# Minibinder interface on an OmpR/PhoB-type domain

An arginine flanked by two more arginines was the most distinctive residue of this site on the OmpR/PhoB-type domain-containing protein from an Actinomycetota bacterium. Beside this positive cluster lay a hydrophobic strand surface bordered by polar groups.

Target sequence, which may be one domain of the protein: MSSTAPAPSPSLSALSEADLAVLRVLVERSGKITSRDDLNKLAGLSGSQRRCEAVLVNLRKVFGEGAIVTIRRRGWMLDNSVAAVAIALINSL

Starting minibinder, 72 residues long: EDEEEEEIEELLEDIAEFMEQAEQYSKETLKNILENFMEIYEKMAKRKGASKKFLKEFRKQLKKLRALIKKR

The predicted pose of the binder on its target:
């Protein structure tokens, strides 16, 4: 009987395990740019750099195009406006 | 040594490229980015062989970002 989708745009069910791992890292480091190397290390994506970029594309689709700030060659940062929603989703686990 | 100089030059280019697009971001996003760049600056300033010229240029970009945040 639980049919509610209380977070229609940002839904954890739309995210793969790799997506969730990256999201957790970005949330934990909210407001900080996380390099590709750090993101791979902390999210457990070692040896799969293309997966990192694919994850970030998907996260933008789920949370909005402005959700991920990209600094070329430096890394990515979760936008502050998205951090609260992402934290709430992660905490619902 | 030459790797570090190239790394610093690339950093300056990446920051300048971000600054070209900075007006599209919110005040809070820009504040977060400023804090990140300040941390990078401090790490670079502590490294051996850090170029004073590049550090000065880096500070110039940070000053521009602070002004943009203030305008927002």

All structures and binding outcomes here were computed, and none was tested by experiment.

In the starting model, acidic residues on the binder's first helix faced target Arg72, Arg73 and Arg74. Binder Phe18, the loop residue Tyr25 and the second helix covered target Ile33, Val69, Ile71 and Met77. The second helix also met the target's Gly31 to Ile33 loop and its Asp79 and Asn80 edge. Each trial applied one or two swaps to the parent sequence, meaning the best design up to that point, and was judged against it.

## The arginine cluster and the binder loop

Trial 1, Asp14Trp + Asn32Thr, was predicted to destabilize the complex. Binder Asp14 had formed salt bridges with target Arg73 and Arg74, while Asn32 on the second helix had rested against target Gly31 and Met77. The variant could not be placed reliably. A bulky indole may have crowded the arginine loop, but the effects of the two swaps could not be separated.

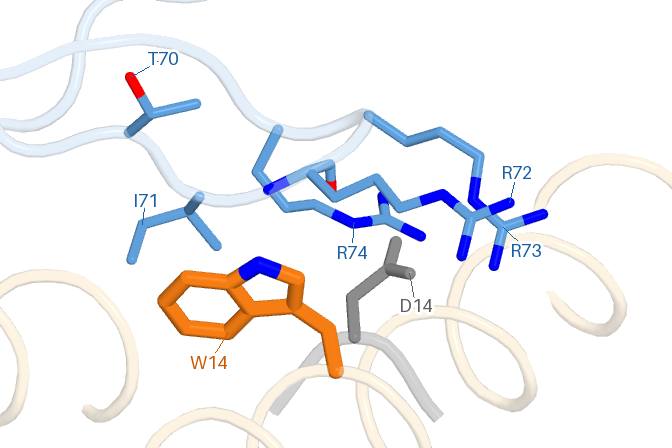
Asp14Trp, laid onto the parent's pose near target Thr70 to Arg74, with the old side chain in gray, the new one in orange and target residues in blue. Only one of the repeated predictions is pictured each time, with dashes for its possible hydrogen bonds; only those that persist from model to model count as bonds in the text.

In trial 2, Asp14Glu + Tyr25Phe left computed binding about level. The longer Glu14 kept the salt bridge to target Arg74, gave up the one to Arg73, and lay against Ile71 and Arg72. In the binder loop, Phe25 met target Val69 as tyrosine had, suggesting that this contact did not need the hydroxyl. Neither swap was kept.

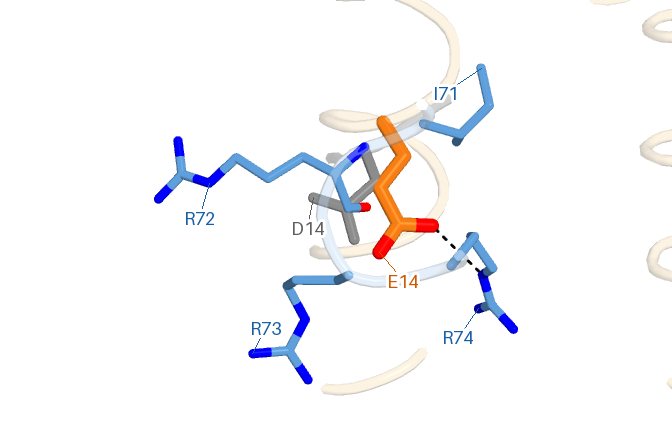
Asp14Glu beside target Ile71, Arg72, Arg73 and Arg74.

Leu11Met + Tyr25Val, in trial 3, also made little predicted difference and was set aside. Binder Met11 still leaned on target Arg74, and Val25 still reached target Val69. Binder Ser26 and Thr29 gained contacts with target Asp79, perhaps offsetting the hydrophobic contacts lost by binder Phe18 and Ile33.

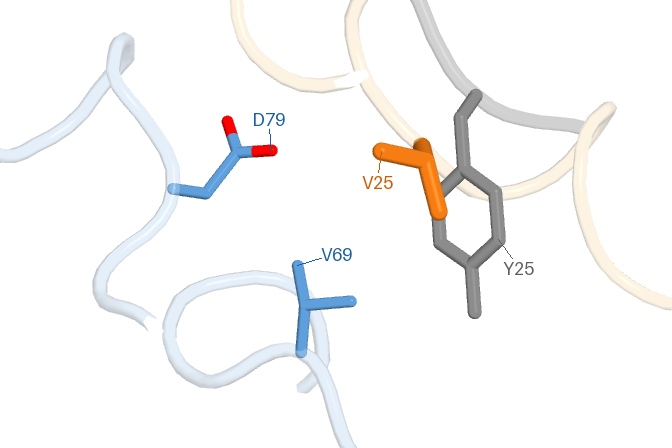
Tyr25Val with target Val69 and Asp79.

Trial 4 combined Glu6Asp + Asp14Ser, and computed binding went up. Binder position 6 had no lasting contact with the target in either form. Ser14 traded the aspartate's salt bridges for a hydrogen bond to the backbone of target Arg72. A small hydroxyl may have fitted this close approach better than a carboxylate, which is costly to strip of water, although the serine was never tested alone. Both swaps entered the parent sequence.

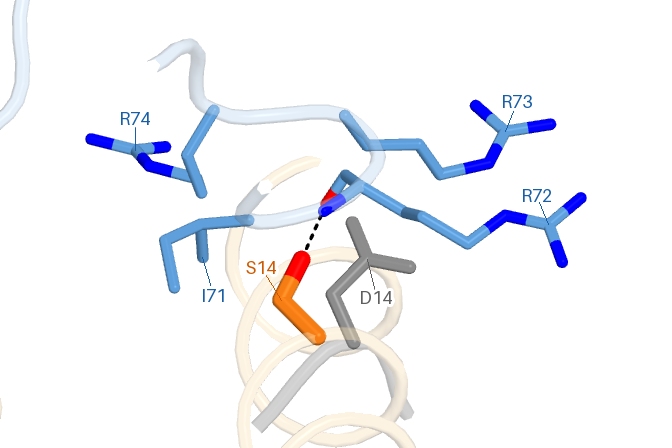
Asp14Ser beside target Ile71, Arg72, Arg73 and Arg74.

## The polar borders

Trial 5, Asn36Arg + Glu39Asp, brought a large predicted loss. On the second helix, Asn36 had hydrogen-bonded to the backbone of target Gly31 and Ile33, whereas Glu39 had only grazed target Lys32. No dependable binding arrangement emerged for the variant. Disruption of the backbone bonds seemed the likelier cause, since such bonds demand precise geometry.

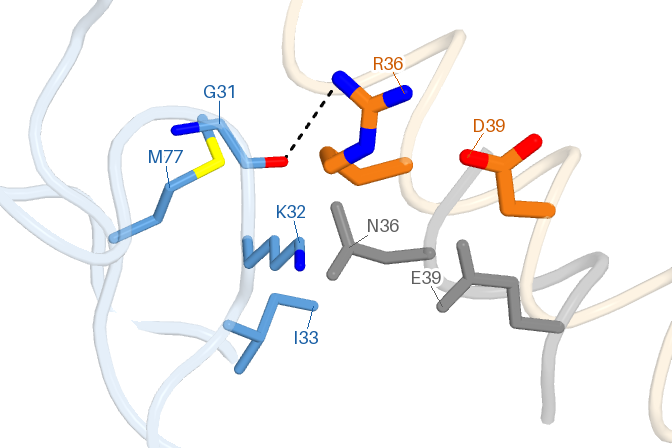
Asn36Arg + Glu39Asp with target Gly31, Lys32, Ile33 and Met77.

With Thr29His + Glu39Gln, trial 6 was expected to give a much weaker binder. Thr29, early in the second helix, had made a hydrogen bond to target Asp79. An imidazole ring may not have fitted where the short hydroxyl side chain did, but the variant's position on the target was uncertain and binder residue 39 had changed too.

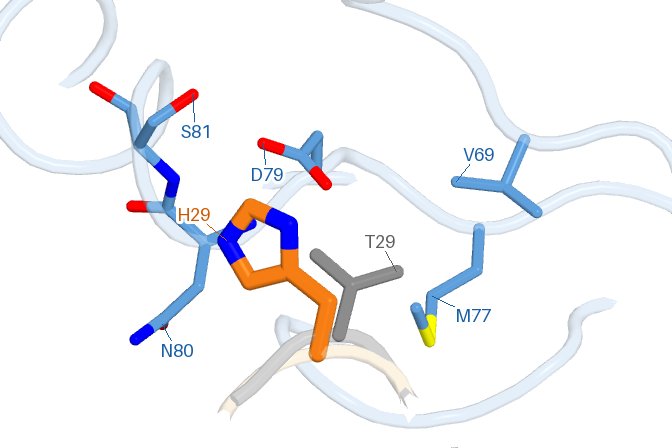
Thr29His, laid onto the parent's pose, with target Val69, Met77, Asp79, Asn80 and Ser81.

In trial 7, Tyr25His + Glu39Lys sent computed binding sharply down. Binder His25 left target Val69 and hydrogen-bonded to Asp79, while binder Lys39 held no steady contact. Binder Leu11 also lost target Arg74, and the Ile33 residues of the two chains parted. Uncovering Val69 or placing a positive charge near target Lys32 could each have contributed.

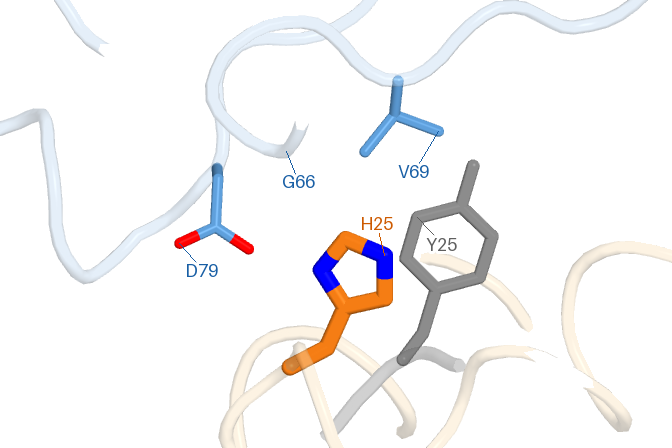
Tyr25His with target Gly66, Val69 and Asp79.

## The first helix and the hydrophobic strands

Trial 8, Glu10Lys + Leu11Phe, produced no clear change in predicted binding and was not carried forward. Binder Lys10 still lay along target Arg73, but a salt bridge had become a meeting of like charges. Binder Phe11 retained the contact with target Arg74. New contacts from binder Ser14 to target Arg72 and from binder Ile40 to target Arg74 may have compensated for the repulsion.

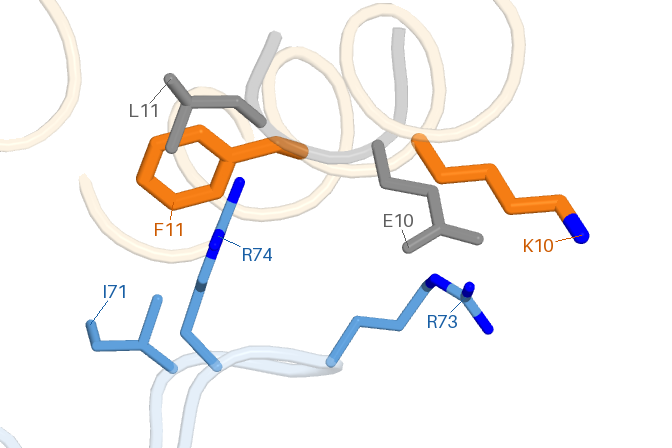
Glu10Lys + Leu11Phe with target Ile71, Arg73 and Arg74.

Phe18Val alone made a poorer predicted binder in trial 9. The phenyl ring had extended from the first helix to target Ile71, and valine was apparently too short to do so. Binder Ile33 also came away from target Ile33 and Ile71. New salt bridges from binder Glu7 and Glu13 did not make up the difference.

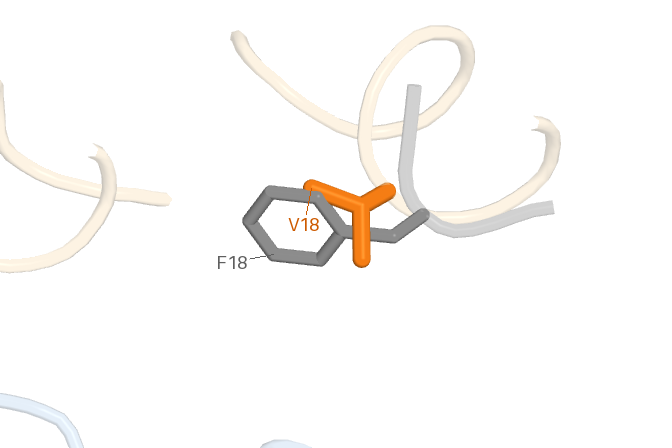
Phe18Val, with the old binder laid onto the new pose and no target residue close enough to draw.

Trial 10, Phe18Met, likewise gave a predicted loss. Methionine only brushed target Val69, Thr70 and Ile71, and binder Ser14 lost its bond to the target Arg72 backbone. Together with the valine result, this suggested that hydrophobicity alone was insufficient and that the broad, rigid ring mattered.

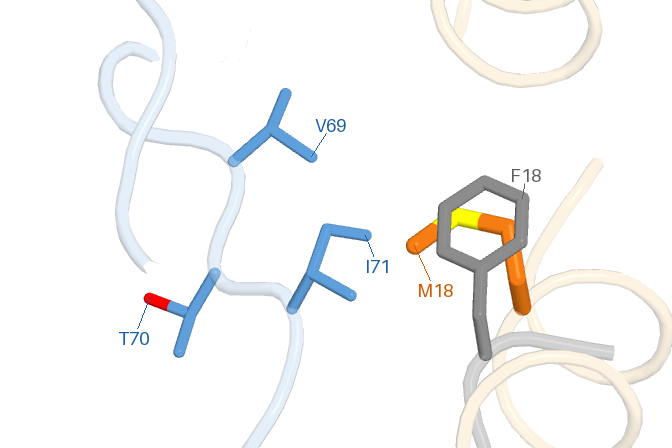
Phe18Met beside target Val69, Thr70 and Ile71.

Glu7Arg + Ile33Phe, in trial 11, was predicted to destabilize the complex severely. Binder Glu7 had lacked a regular partner, while binder Ile33 had nestled among target Ile33, Ile71 and Met77. The model found no trustworthy placement for the variant. Crowding by the larger ring and repulsion between binder Arg7 and the target's arginines were both plausible.

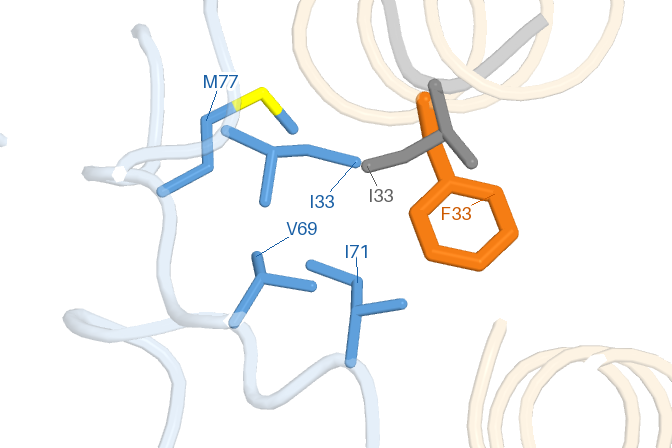
Binder Ile33Phe with target Ile33, Val69, Ile71 and Met77.

## The rim around the arginines

Trial 12 introduced Lys43Asp, which was predicted to stabilize the complex. Lys43, far along the second helix, had made no sustained contact, whereas aspartate formed a salt bridge with target Arg74. The charge reversal probably suited this positive surface. Binder Glu7, Glu13 and Ser14 gained contacts with target Arg73, Arg72 and Ile71, respectively, although binder Ile33 lost target Ile33 and Ile71. The swap joined the parent sequence.

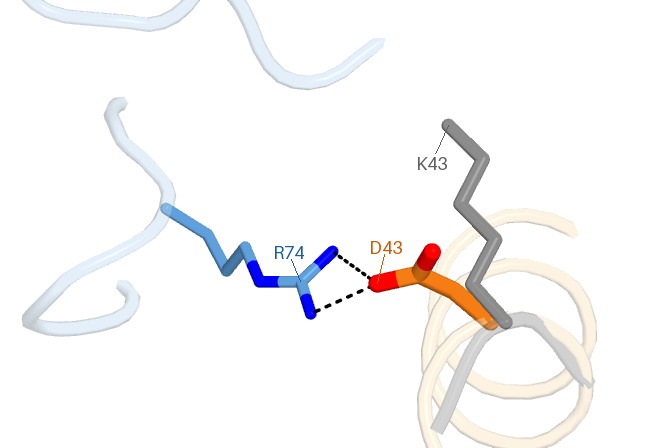
Lys43Asp and target Arg74, with the old binder laid onto the new pose.

In trial 13, Glu7Trp + Tyr25Leu lowered computed binding. Binder Trp7 stayed against target Arg73 but could not replace the glutamate's salt bridge to Arg74. In this parent, Tyr25 had touched target Val69 and Asp79 and hydrogen-bonded to the Gly66 backbone, while leucine merely skimmed Asp79. Either swap could have accounted for the decline.

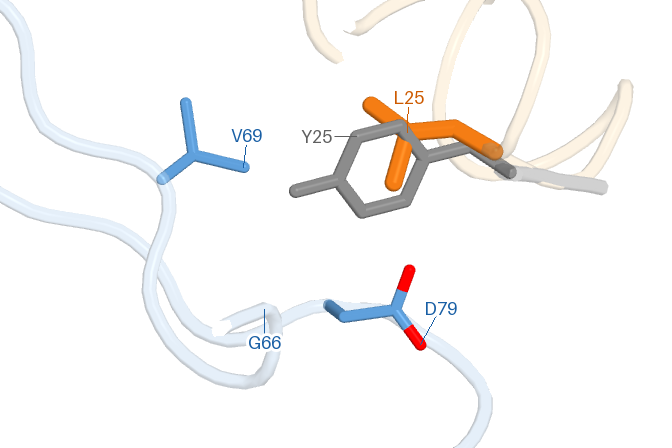
Tyr25Leu with target Gly66, Val69 and Asp79.

Glu10Asp, in trial 14, yielded a poorer predicted binder. The shorter acid kept its salt bridge to target Arg73 and also touched Arg72, so the local contacts did not explain the result. Elsewhere, binder Ser14 lost target Ile71 and binder Tyr25 lost target Gly66 and Asp79, possibly reflecting a shift of the whole binder.

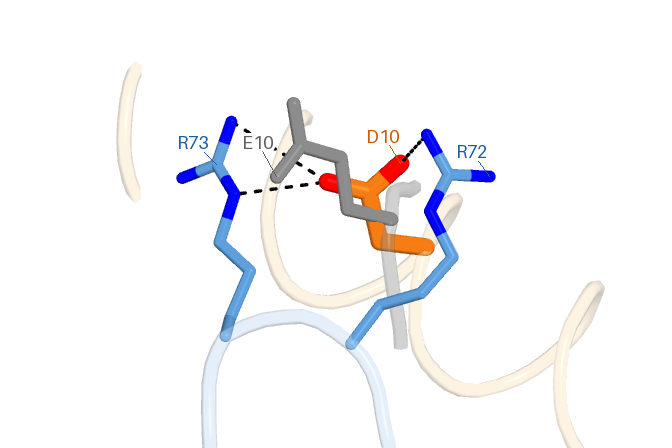
Glu10Asp beside target Arg72 and Arg73.

Trial 15 paired Glu10Asp + Glu28Leu, and computed binding again went down. Binder Asp10 still bridged to target Arg73, and Leu28 sat against target Asn80 as glutamate had. Binder Glu7, Glu13 and Ser14 lost the contacts acquired in trial 12, while Phe18, Ile33 and Glu39 gained others. Because Glu10Asp was unfavorable alone, the leucine's contribution remained unclear.

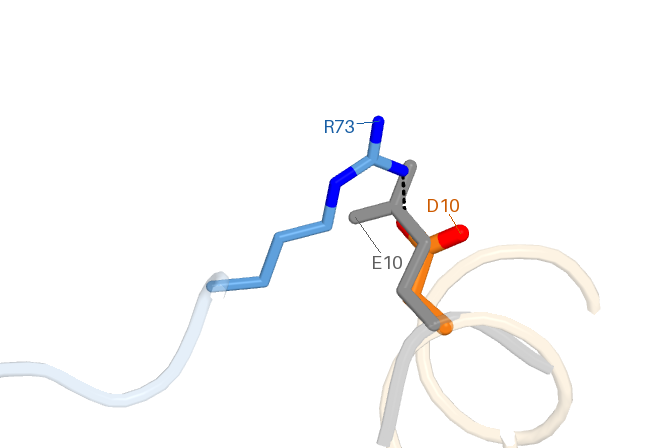
Glu10Asp and target Arg73, with the old binder laid onto the new pose.

## The middle of the second helix

Trial 16, Ile33Leu, was expected to give a weaker binder. The binder's isoleucine had contacted target Val69 and Met77, whereas leucine contacted Ile71 and Met77. Binder Ser14 and Tyr25 lost contacts as well. Since the two side chains are the same size, the result pointed to the position of the branch as important.

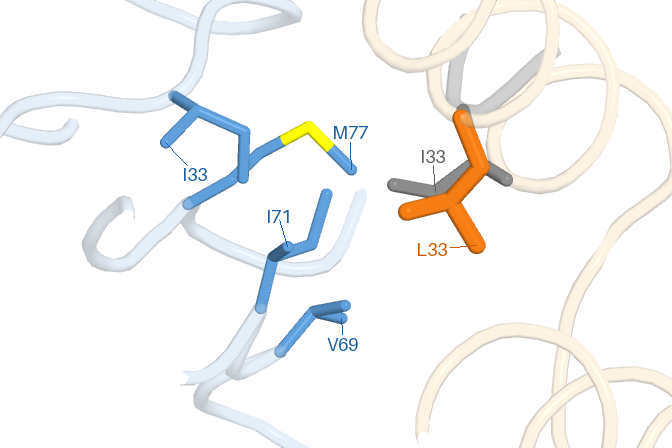
Binder Ile33Leu with target Ile33, Val69, Ile71 and Met77.

Asn36Arg, alone in trial 17, caused a large predicted loss. Arginine spread across target Gly31, Ile33 and Met77 and kept a hydrogen bond to the Gly31 backbone, but lost the one to the Ile33 backbone. Binder Asn32 also slipped off target Gly31. This swap could therefore have been enough to explain trial 5.

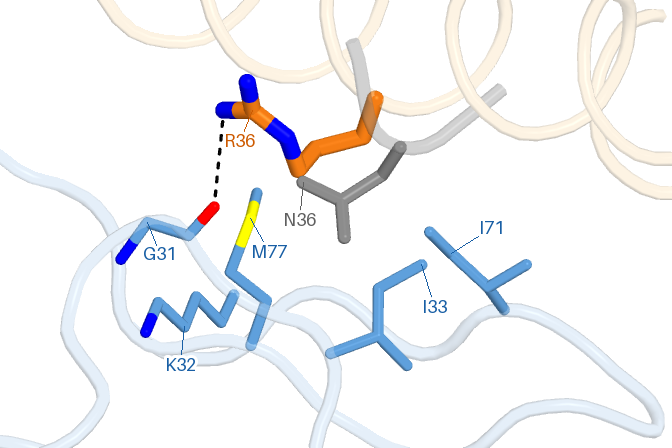
Asn36Arg with target Gly31, Lys32, Ile33, Ile71 and Met77.

Trial 18, Met19Ile + Phe37Leu, gave a predicted gain. Binder position 19 had no steady target contact before or after, and Leu37 gave up the phenylalanine's contact with target Ile71. Meanwhile, binder Phe18 regained target Ile71 and binder Glu10 added a salt bridge to target Arg72, although the binder's Asp43 salt bridge and Tyr25 hydrogen bond disappeared. The helices may have settled differently against each other, but neither swap could be credited alone. Both were carried into the parent sequence.

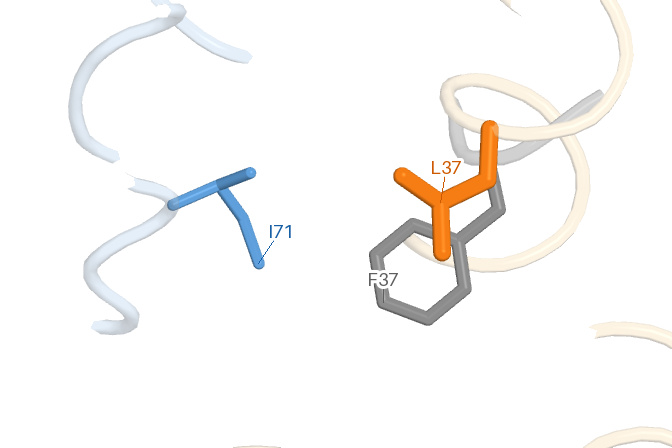
Phe37Leu beside target Ile71.

In trial 19, Asn36Glu left computed binding essentially unchanged and was not adopted. Glutamate stayed against target Lys32 and Ile33 and kept the hydrogen bond to the Ile33 backbone, while losing the one to Gly31. Arginine had done the reverse. A likely reading was that binder position 36 needed an oxygen to accept a bond from target Ile33, which the side chains of asparagine and glutamate offer and that of arginine lacks.

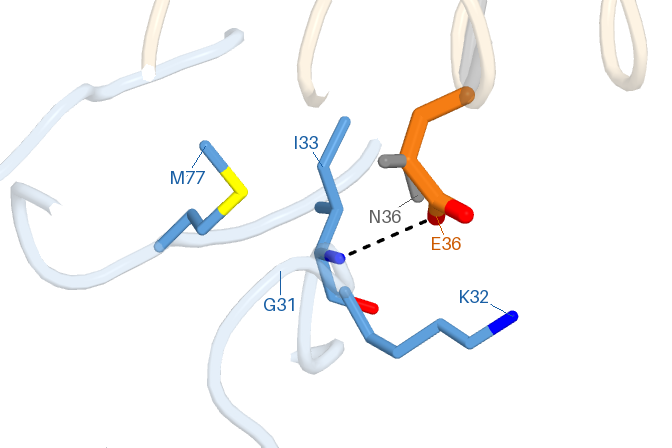
Asn36Glu with target Gly31, Lys32, Ile33 and Met77.

## The whole interface

The best design came from trial 18 and carried Glu6Asp + Asp14Ser + Met19Ile + Phe37Leu + Lys43Asp. It was a far better predicted binder than the starting design, and its interface was modeled with confidence.

Final sequence: EDEEEDEIEELLESIAEFIEQAEQYSKETLKNILENLMEIYEDMAKRKGASKKFLKEFRKQLKKLRALIKKR

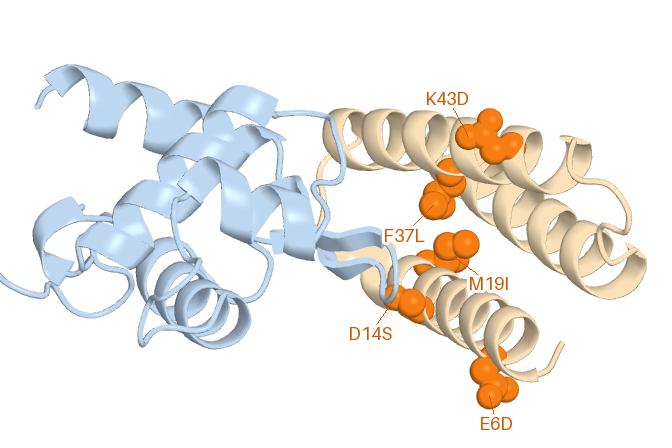
The final complex, with the target in pale blue, the binder in pale orange and side chains that differ from the start as orange spheres.

Opposite the target's arginines, the predictions favored an acidic binder surface, with glutamates at positions 7, 10, 13 and 17 around a small serine at 14 that bonded to the target Arg72 backbone. Glutamate was preferred to aspartate at position 10, though lysine was tolerated there alongside Phe11. Aspartate was preferred to lysine at 43, even though its salt bridge did not persist in the final model.

Over the hydrophobic strands, the models favored phenylalanine at binder position 18, isoleucine at 33, and a residue at 25 that stayed on target Val69. Ile19 and Leu37 were favored as a pair, apparently in a supporting role. At the polar borders, the predictions supported keeping binder Thr29 beside target Asp79 and a hydrogen-bond acceptor at binder position 36 for the target Ile33 backbone.

The clearest swaps to avoid on these predictions were arginine at 36, valine or methionine at 18, leucine at 33 and aspartate at 10. Bulky rings at 14, 29 and 33 were also suspect, although each was tried only in combination with another swap.